# Nanobody substitutions against a Nitrosomonas CsbD family protein

The site on this CsbD family protein, from an unclassified Nitrosomonas, posed a problem of mixed chemistry. Its largely helical surface set acidic and basic side chains beside small nonpolar patches, so a binder had to cover those patches while compensating any polar groups it removed from water. All structures and outcomes described here were computed, and none was measured in an experiment.

Target sequence: MGWNTVERNWKELKGKLKETWGDMTDDELNVIAGKRERLVGKIQTKYEVAKEDAERQVNAFAHDCDSC

Starting nanobody: QVQLVESGGGVVQPGRSLRLSCAASGSIKGIYSAGWYRQAPGKQRELVASIFLLNFNLNYADSVKGRFTISRDNSKNTMYLQMNSLKPEDTAVYYCYAKAYPPGTPGQEKYQEYWGQGTQVTVSS

Structure prediction before any mutation:
């Protein structure tokens, strides 16, 4: 699954994003705007995890996104 | 091969409770997501409850919020779905699942998906 597909469908994916990261707000997701680096950084700060852990979460999300 | 086995289904009256169990036949390394789906006759399969194990976020379908609780017992390799205040519309086959991304050779890691065969829950007077 290419990240460009996630980015193009970001608006439709907000529900799945909240299923994975329940503490994310709509405003935060709007600022991220489908940019992978911004999502990784927000996960690091909001969930207090290292970059490697945040990237693992993002990779799992992208893999599970069958409609992406 | 590791298999998931559901148990605890049955026929119950409306308003009653059931507890479903999902036991793994062996160790699954690198689980990042686990949960329950259900499929009612003539309907598409729907997510009921899930745990995203990388951050422990719980997610529930709107139709079951406040009535169902997902949990797990790591010492027994078992996941549970406590179903309270059951309604006829909860009638379905319930499937447990686990998704894993085990550590492996760099750049060659493989995603794995495990499903149970399902357990019937029937809520009827």
């Amino acid at each position: 699954m290419g990240w460009n597909t996630v980015e193009r469908n970001w608006k439709e994916l907000k529900g799945k994003l909240k299923e994975t990261w329940g503490d994310m707000t709509d405003d935060e997701l709007n600022v991220i705007a489908g940019k992978r680096e911004r999502l990784v950084g927000k996960i690091q700060t909001k969930y207090e995890v290292a970059k490697e852990d945040a990237e693992r979460q993002v990779n799992a999300f992208a893999h599970d996104c069958d409609s992406c | 091969q590791v298999q998931l086995v559901e148990s605890g289904g049955g026929v119950v009256q409306p308003g009653r409770s059931l507890r479903l169990s999902c036991a793994a036949s062996g160790s699954i390394k690198g689980i990042y997501s686990a949960g329950w789906y259900r499929q009612a006759p003539g309907k598409q399969r729907e997510l009921v409850a899930s745990i995203f194990l990388l951050n422990f976020n719980l997610n529930y379908a709107d139709s079951v919020k406040g009535r169902f609780t997902i949990s797990r017992d790591n010492s027994k390799n078992t996941m549970y779905l406590q179903m309270n205040s059951l309604k006829p519309e909860d009638t379905a086959v319930y499937y447990c699942y686990a998704k894993a991304y085990p550590p492996g050779t760099p750049g060659q890691e493989k995603y794995q998906e495990y499903w149970g065969q399902g357990t019937q829950v029937t809520v009827s007077s």

Numbering runs sequentially along each chain and follows no antibody scheme. Each round was compared with the baseline, the best design up to that point.

## Round 1: N57Y/N59L

The CDR2 substitutions N57Y/N59L reduced predicted binding and were dropped. Binder Asn57 had hydrogen-bonded to the backbone of target Glu19, while binder Asn59 rested against that glutamate. The variant gave no reliable pose. Larger, less polar side chains may have suited this acidic spot poorly, though neither could be blamed alone.

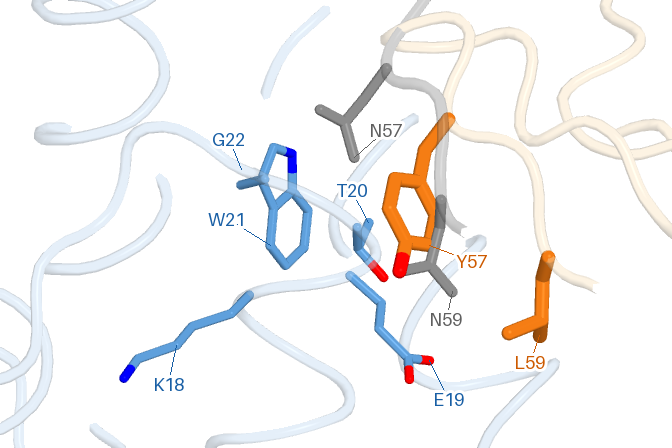
N57Y/N59L near target Glu19 and Thr20, with old side chains gray, new ones orange and target residues blue. In every panel, a dashed line is a polar contact in that particular model; a bond that most other predictions lack is treated as absent in the text.

## Round 2: Y32H

Predicted binding fell with Y32H in CDR1, so tyrosine stayed. Binder Tyr32 had lain against target Ala60 and Asp64 and hydrogen-bonded to the aspartate. The variant could not be placed with confidence, leaving the loss unexplained.

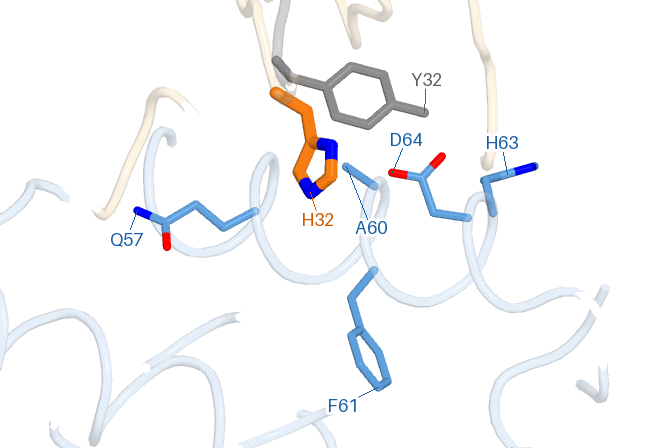
Y32H beside target Ala60 and Asp64.

## Round 3: K99T/Y111L

K99T/Y111L in CDR3 greatly reduced predicted binding and was discarded. Binder Lys99 had formed a salt bridge with target Asp64, and binder Tyr111 had touched target His63 and hydrogen-bonded to the backbone of target Asn59. No dependable pose emerged. Threonine carries no charge and leucine no hydroxyl, so either substitution could have cost a polar interaction.

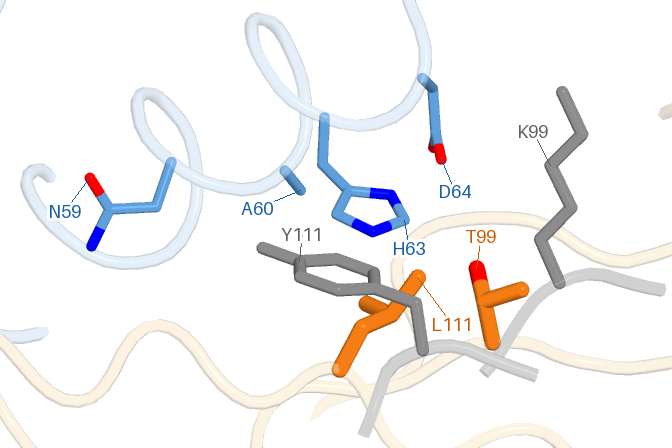
K99T/Y111L with target Asn59, His63 and Asp64.

## Round 4: G30A/Y111G

With G30A/Y111G, predicted binding was reduced and the baseline stood. Binder Gly30 in CDR1 had only grazed target Arg56, whereas binder Tyr111 had set its ring against target His63. Removing that ring was a plausible cost, but the pose was uncertain and alanine may also have contributed.

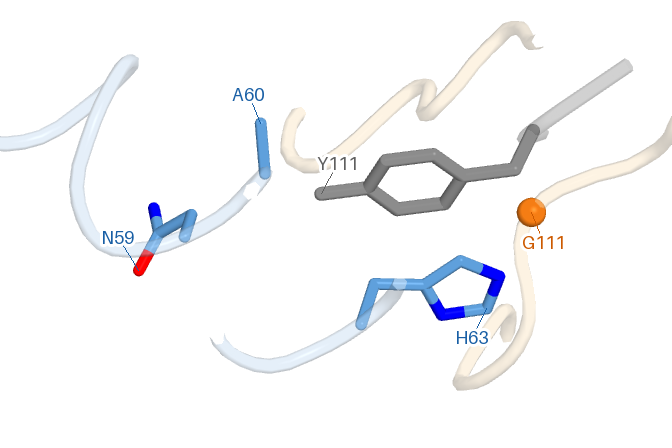
Y111G near target Asn59, Ala60 and His63.

## Round 5: G30R/Y111S

G30R/Y111S also lowered predicted binding and was set aside. Arginine at binder position 30 might have been repelled by target Arg56, and serine might have fallen short of the target backbone that tyrosine had reached. Without a trustworthy pose, both ideas remained conjecture.

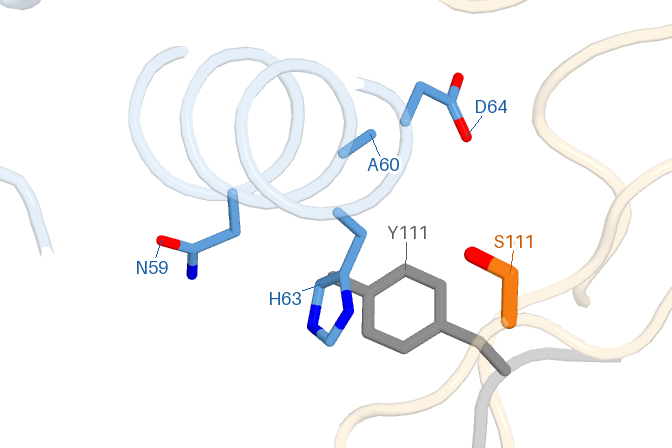
Y111S with target Asn59, His63 and Asp64.

## Round 6: N59K

N59K in CDR2 reduced predicted binding and was not kept. Binder Asn59 had contacted target Glu19, so lysine could in principle have formed a salt bridge, but no well-defined complex resulted.

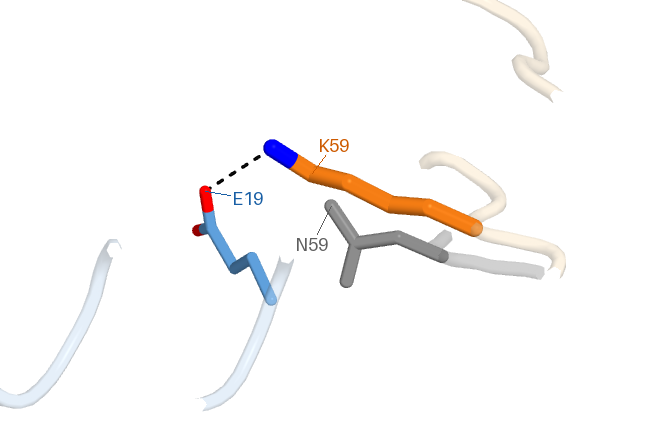
N59K beside target Glu19.

## Round 7: N59R

Predicted binding dropped with N59R as well, leaving the starting design as the baseline. The pose was again unresolved. That both cations fared poorly beside target Glu19 suggested that a compact side chain mattered more at binder position 59 than an opposite charge.

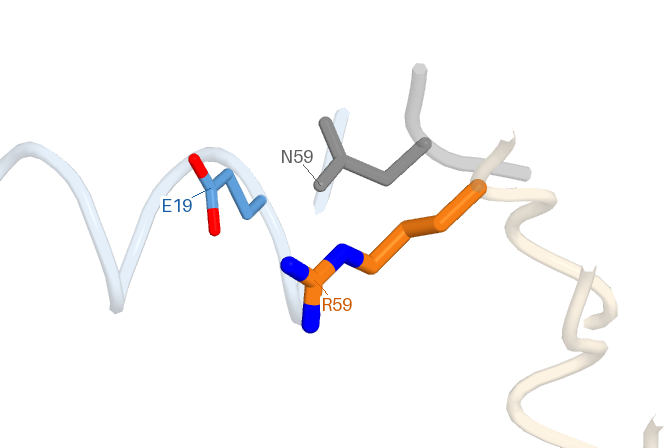
N59R beside target Glu19.

## Round 8: S33R

S33R in CDR1 improved predicted binding and entered the baseline. Binder Ser33 had made no consistent contact, whereas Arg33 hydrogen-bonded to target Thr20 and formed a salt bridge with target Asp64. Its length and charged tip probably helped by linking separate stretches of the target without sacrificing an existing contact at this position.

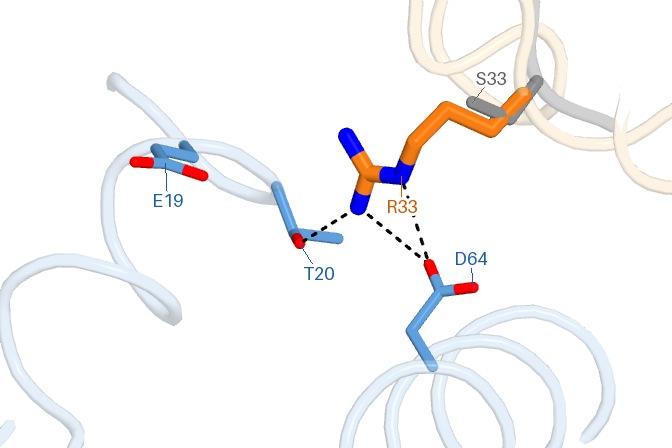
S33R with target Glu19, Thr20 and Asp64.

## Round 9: Y32F

Y32F left predicted binding essentially unchanged and was not adopted. Binder Phe32 still covered target Ala60 and Asp64 but lacked tyrosine's hydrogen bond to the aspartate. That bond apparently added little in this baseline, perhaps because water or binder Arg33 could satisfy the carboxylate.

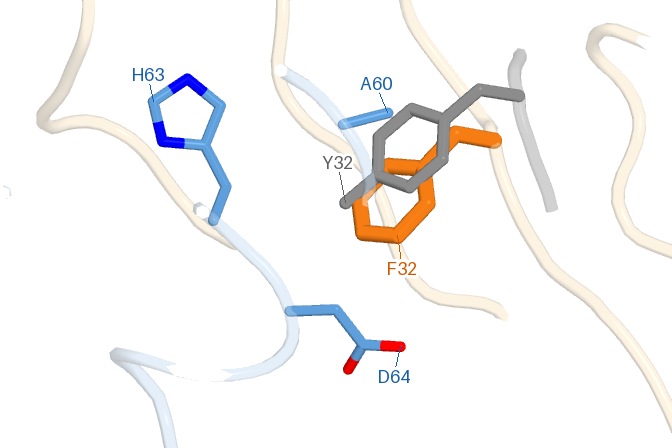
Y32F near target Ala60, His63 and Asp64.

## Round 10: N55G

Predicted binding fell sharply with N55G in CDR2, and asparagine was retained. Binder Asn55 had hydrogen-bonded to the backbone of target Thr20, and the variant had no reliable placement. Glycine removed the bonding side chain and may also have loosened the loop.

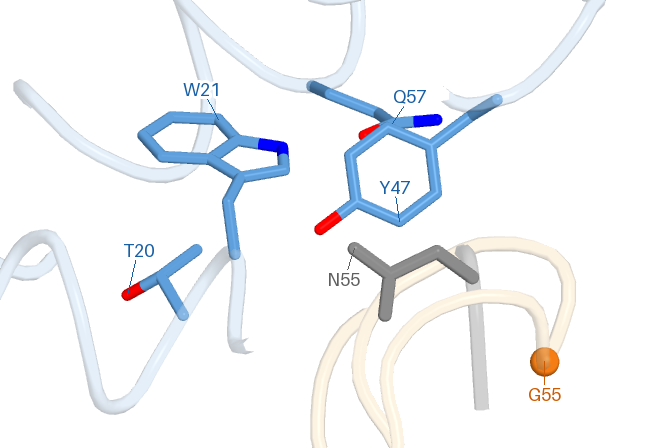
N55G with target Thr20, Tyr47 and Gln57.

## Round 11: Y32H/Y101D

Y32H/Y101D greatly improved predicted binding, and both substitutions were carried forward. Binder His32 preserved tyrosine's contacts with target Ala60 and Asp64, including the hydrogen bond. In CDR3, binder Tyr101 had no stable contact in this baseline, whereas Asp101 formed a salt bridge with target Arg56. Binder Lys99 traded its salt bridge with target Asp64 for simple packing, and binder Pro102 and Tyr111 gained contact with target His63 and Asp64, respectively.

The new charge pair was a plausible contributor, but Y101D was never tried alone. Since Y32H had been unfavorable in round 2, histidine's effect may have depended on its neighbors, which now included binder Arg33.

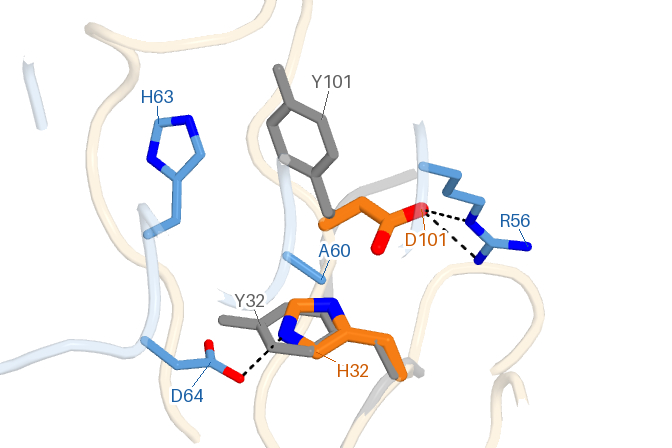
Y32H/Y101D with target Arg56, Ala60 and Asp64.

## Round 12: I31T/F52M

A large reduction in predicted binding followed I31T/F52M, which was rejected. Binder Ile31 in CDR1 had only brushed target Arg56, while binder Phe52 in CDR2 had nestled against target Thr20, Gln57 and Ala60. The new pose was uncertain. Flexible methionine may have filled the ring's place poorly, although threonine could also have disturbed CDR1.

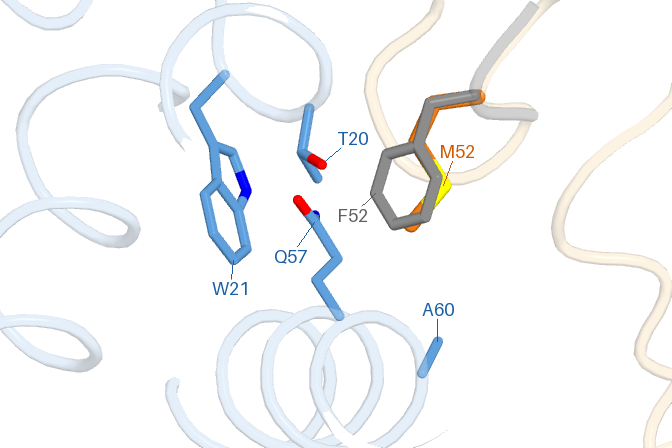
F52M among target Thr20, Gln57 and Ala60.

## Round 13: N55S

N55S reduced predicted binding, so the baseline held. Binder Ser55 kept the hydrogen bond to the target Thr20 backbone and the contact with target Tyr47, but lost the bond that Asn55 by then made to target Gln57. Binder Tyr111 also lost contact with target Asp64. Serine was probably too short to bridge the partners that the amide had joined.

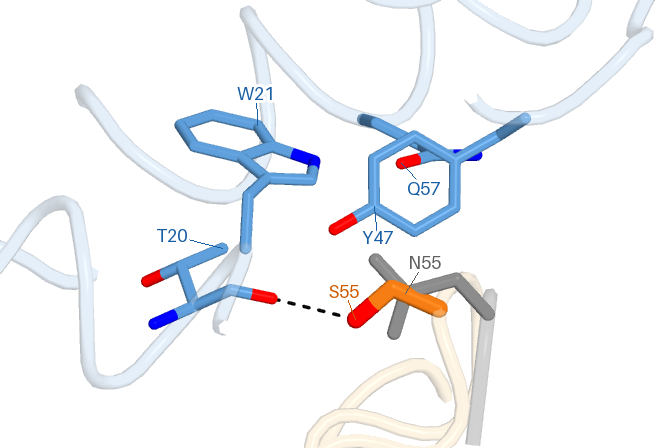
N55S near target Thr20, Tyr47 and Gln57.

## Round 14: P106S/Y111L

Predicted binding was about the same with P106S/Y111L in CDR3, and neither substitution was kept. Binder position 106 had no persistent contact before or after. Binder Leu111 stayed against target Asp64 but gave up target His63, suggesting that the aromatic ring was dispensable in this setting.

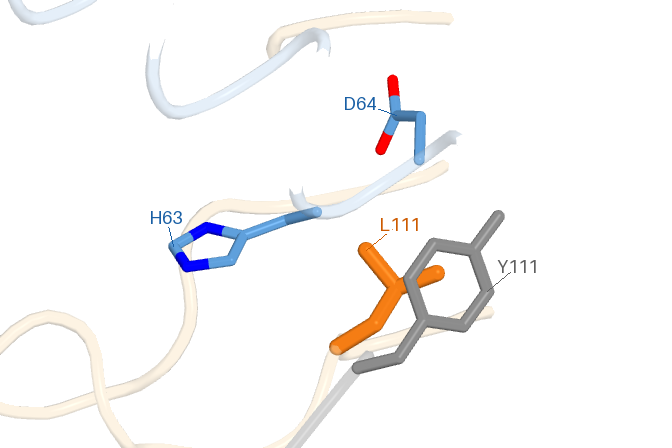
Y111L beside target His63 and Asp64.

## Round 15: F52I/L54F

F52I/L54F in CDR2 strongly reduced predicted binding and was dropped. Binder Ile52 kept target Thr20 but lost Gln57 and Ala60. Binder Leu54 had lain along target Arg56 and Gln57, whereas Phe54 met Gln57 and Ala60.

Binder Asn55 lost its bond to target Gln57, and binder Asn57 lost contact with target Thr20 and the Gly22 backbone. New contacts from binder Asn59 to the target Glu19 backbone and from binder Pro102 to target Ala60 did not compensate. Moving the ring along the loop seemed to have unsettled the neighboring hydrogen bonds.

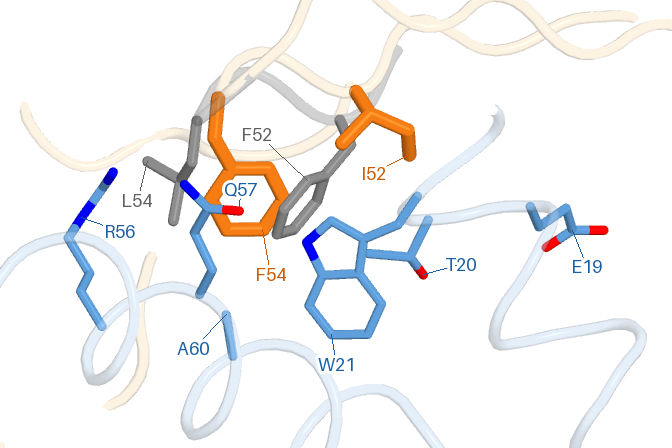
F52I/L54F with target Thr20, Arg56, Gln57 and Ala60.

## Round 16: P102N/Y111S

P102N/Y111S in CDR3 improved predicted binding and joined the baseline. Binder Asn102 lost proline's contact with target His63. Binder Ser111 remained against target His63 and Asp64, as tyrosine had, and added hydrogen bonds to both backbones and to the aspartate side chain, including a main-chain pairing with His63. Binder Lys99 gained a salt bridge with target Asp66, and the binder's framework Leu47 met target Glu19.

A smaller residue may have let the loop approach the end of the target helix. Y111S had fared poorly in round 5, however, with a different partner and baseline, so serine alone could not be credited.

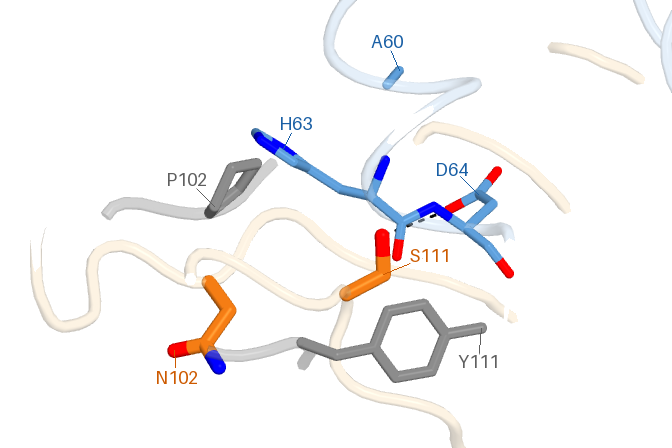
P102N/Y111S near target Ala60, His63 and Asp64.

## The resulting design: Y32H/S33R/Y101D/P102N/Y111S

The best design combined the substitutions of rounds 8, 11 and 16. Its interface was confidently modelled, and its predicted binding was greatly improved over the start.

Final nanobody: QVQLVESGGGVVQPGRSLRLSCAASGSIKGIHRAGWYRQAPGKQRELVASIFLLNFNLNYADSVKGRFTISRDNSKNTMYLQMNSLKPEDTAVYYCYAKADNPGTPGQEKSQEYWGQGTQVTVSS

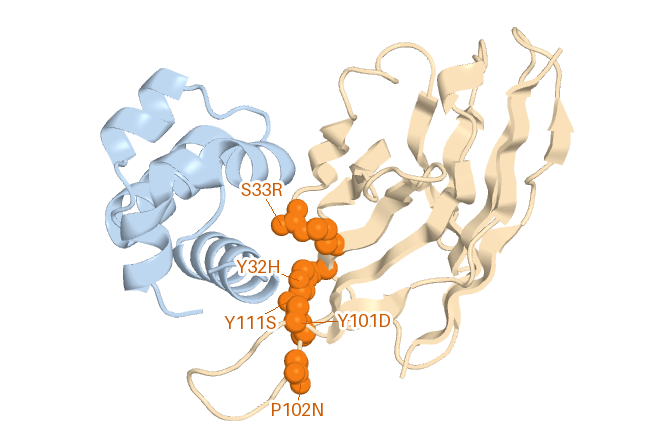
The whole final complex, with the target pale blue, the binder pale orange and side chains that differ from the start as orange spheres.

## What the predictions favored

In CDR2, the predictions favored binder Phe52 and Leu54 over the patch formed by target Thr20, Arg56, Gln57 and Ala60. Compact amides suited binder positions 55, 57 and 59, facing target Glu19 and the nearby backbone.

Around target Asp64, the preferred binder offered a ring at position 32, arginine at 33 and lysine at 99, which also reached target Asp66. Binder Asp101 opposite target Arg56 and a small, polar Ser111 at the helix end were favored too, each as part of a pair of substitutions. Binder Glu113 remained near target Asp66, a possible repulsion that went untested.

The changes to avoid, by these predictions, were shortening binder Asn55, placing a long cation at binder position 59, and combinations that removed binder Phe52, Asn57 or Lys99. Outcomes involving binder positions 32 and 111 varied with the surrounding sequence, so substitutions there merited retesting whenever the baseline changed.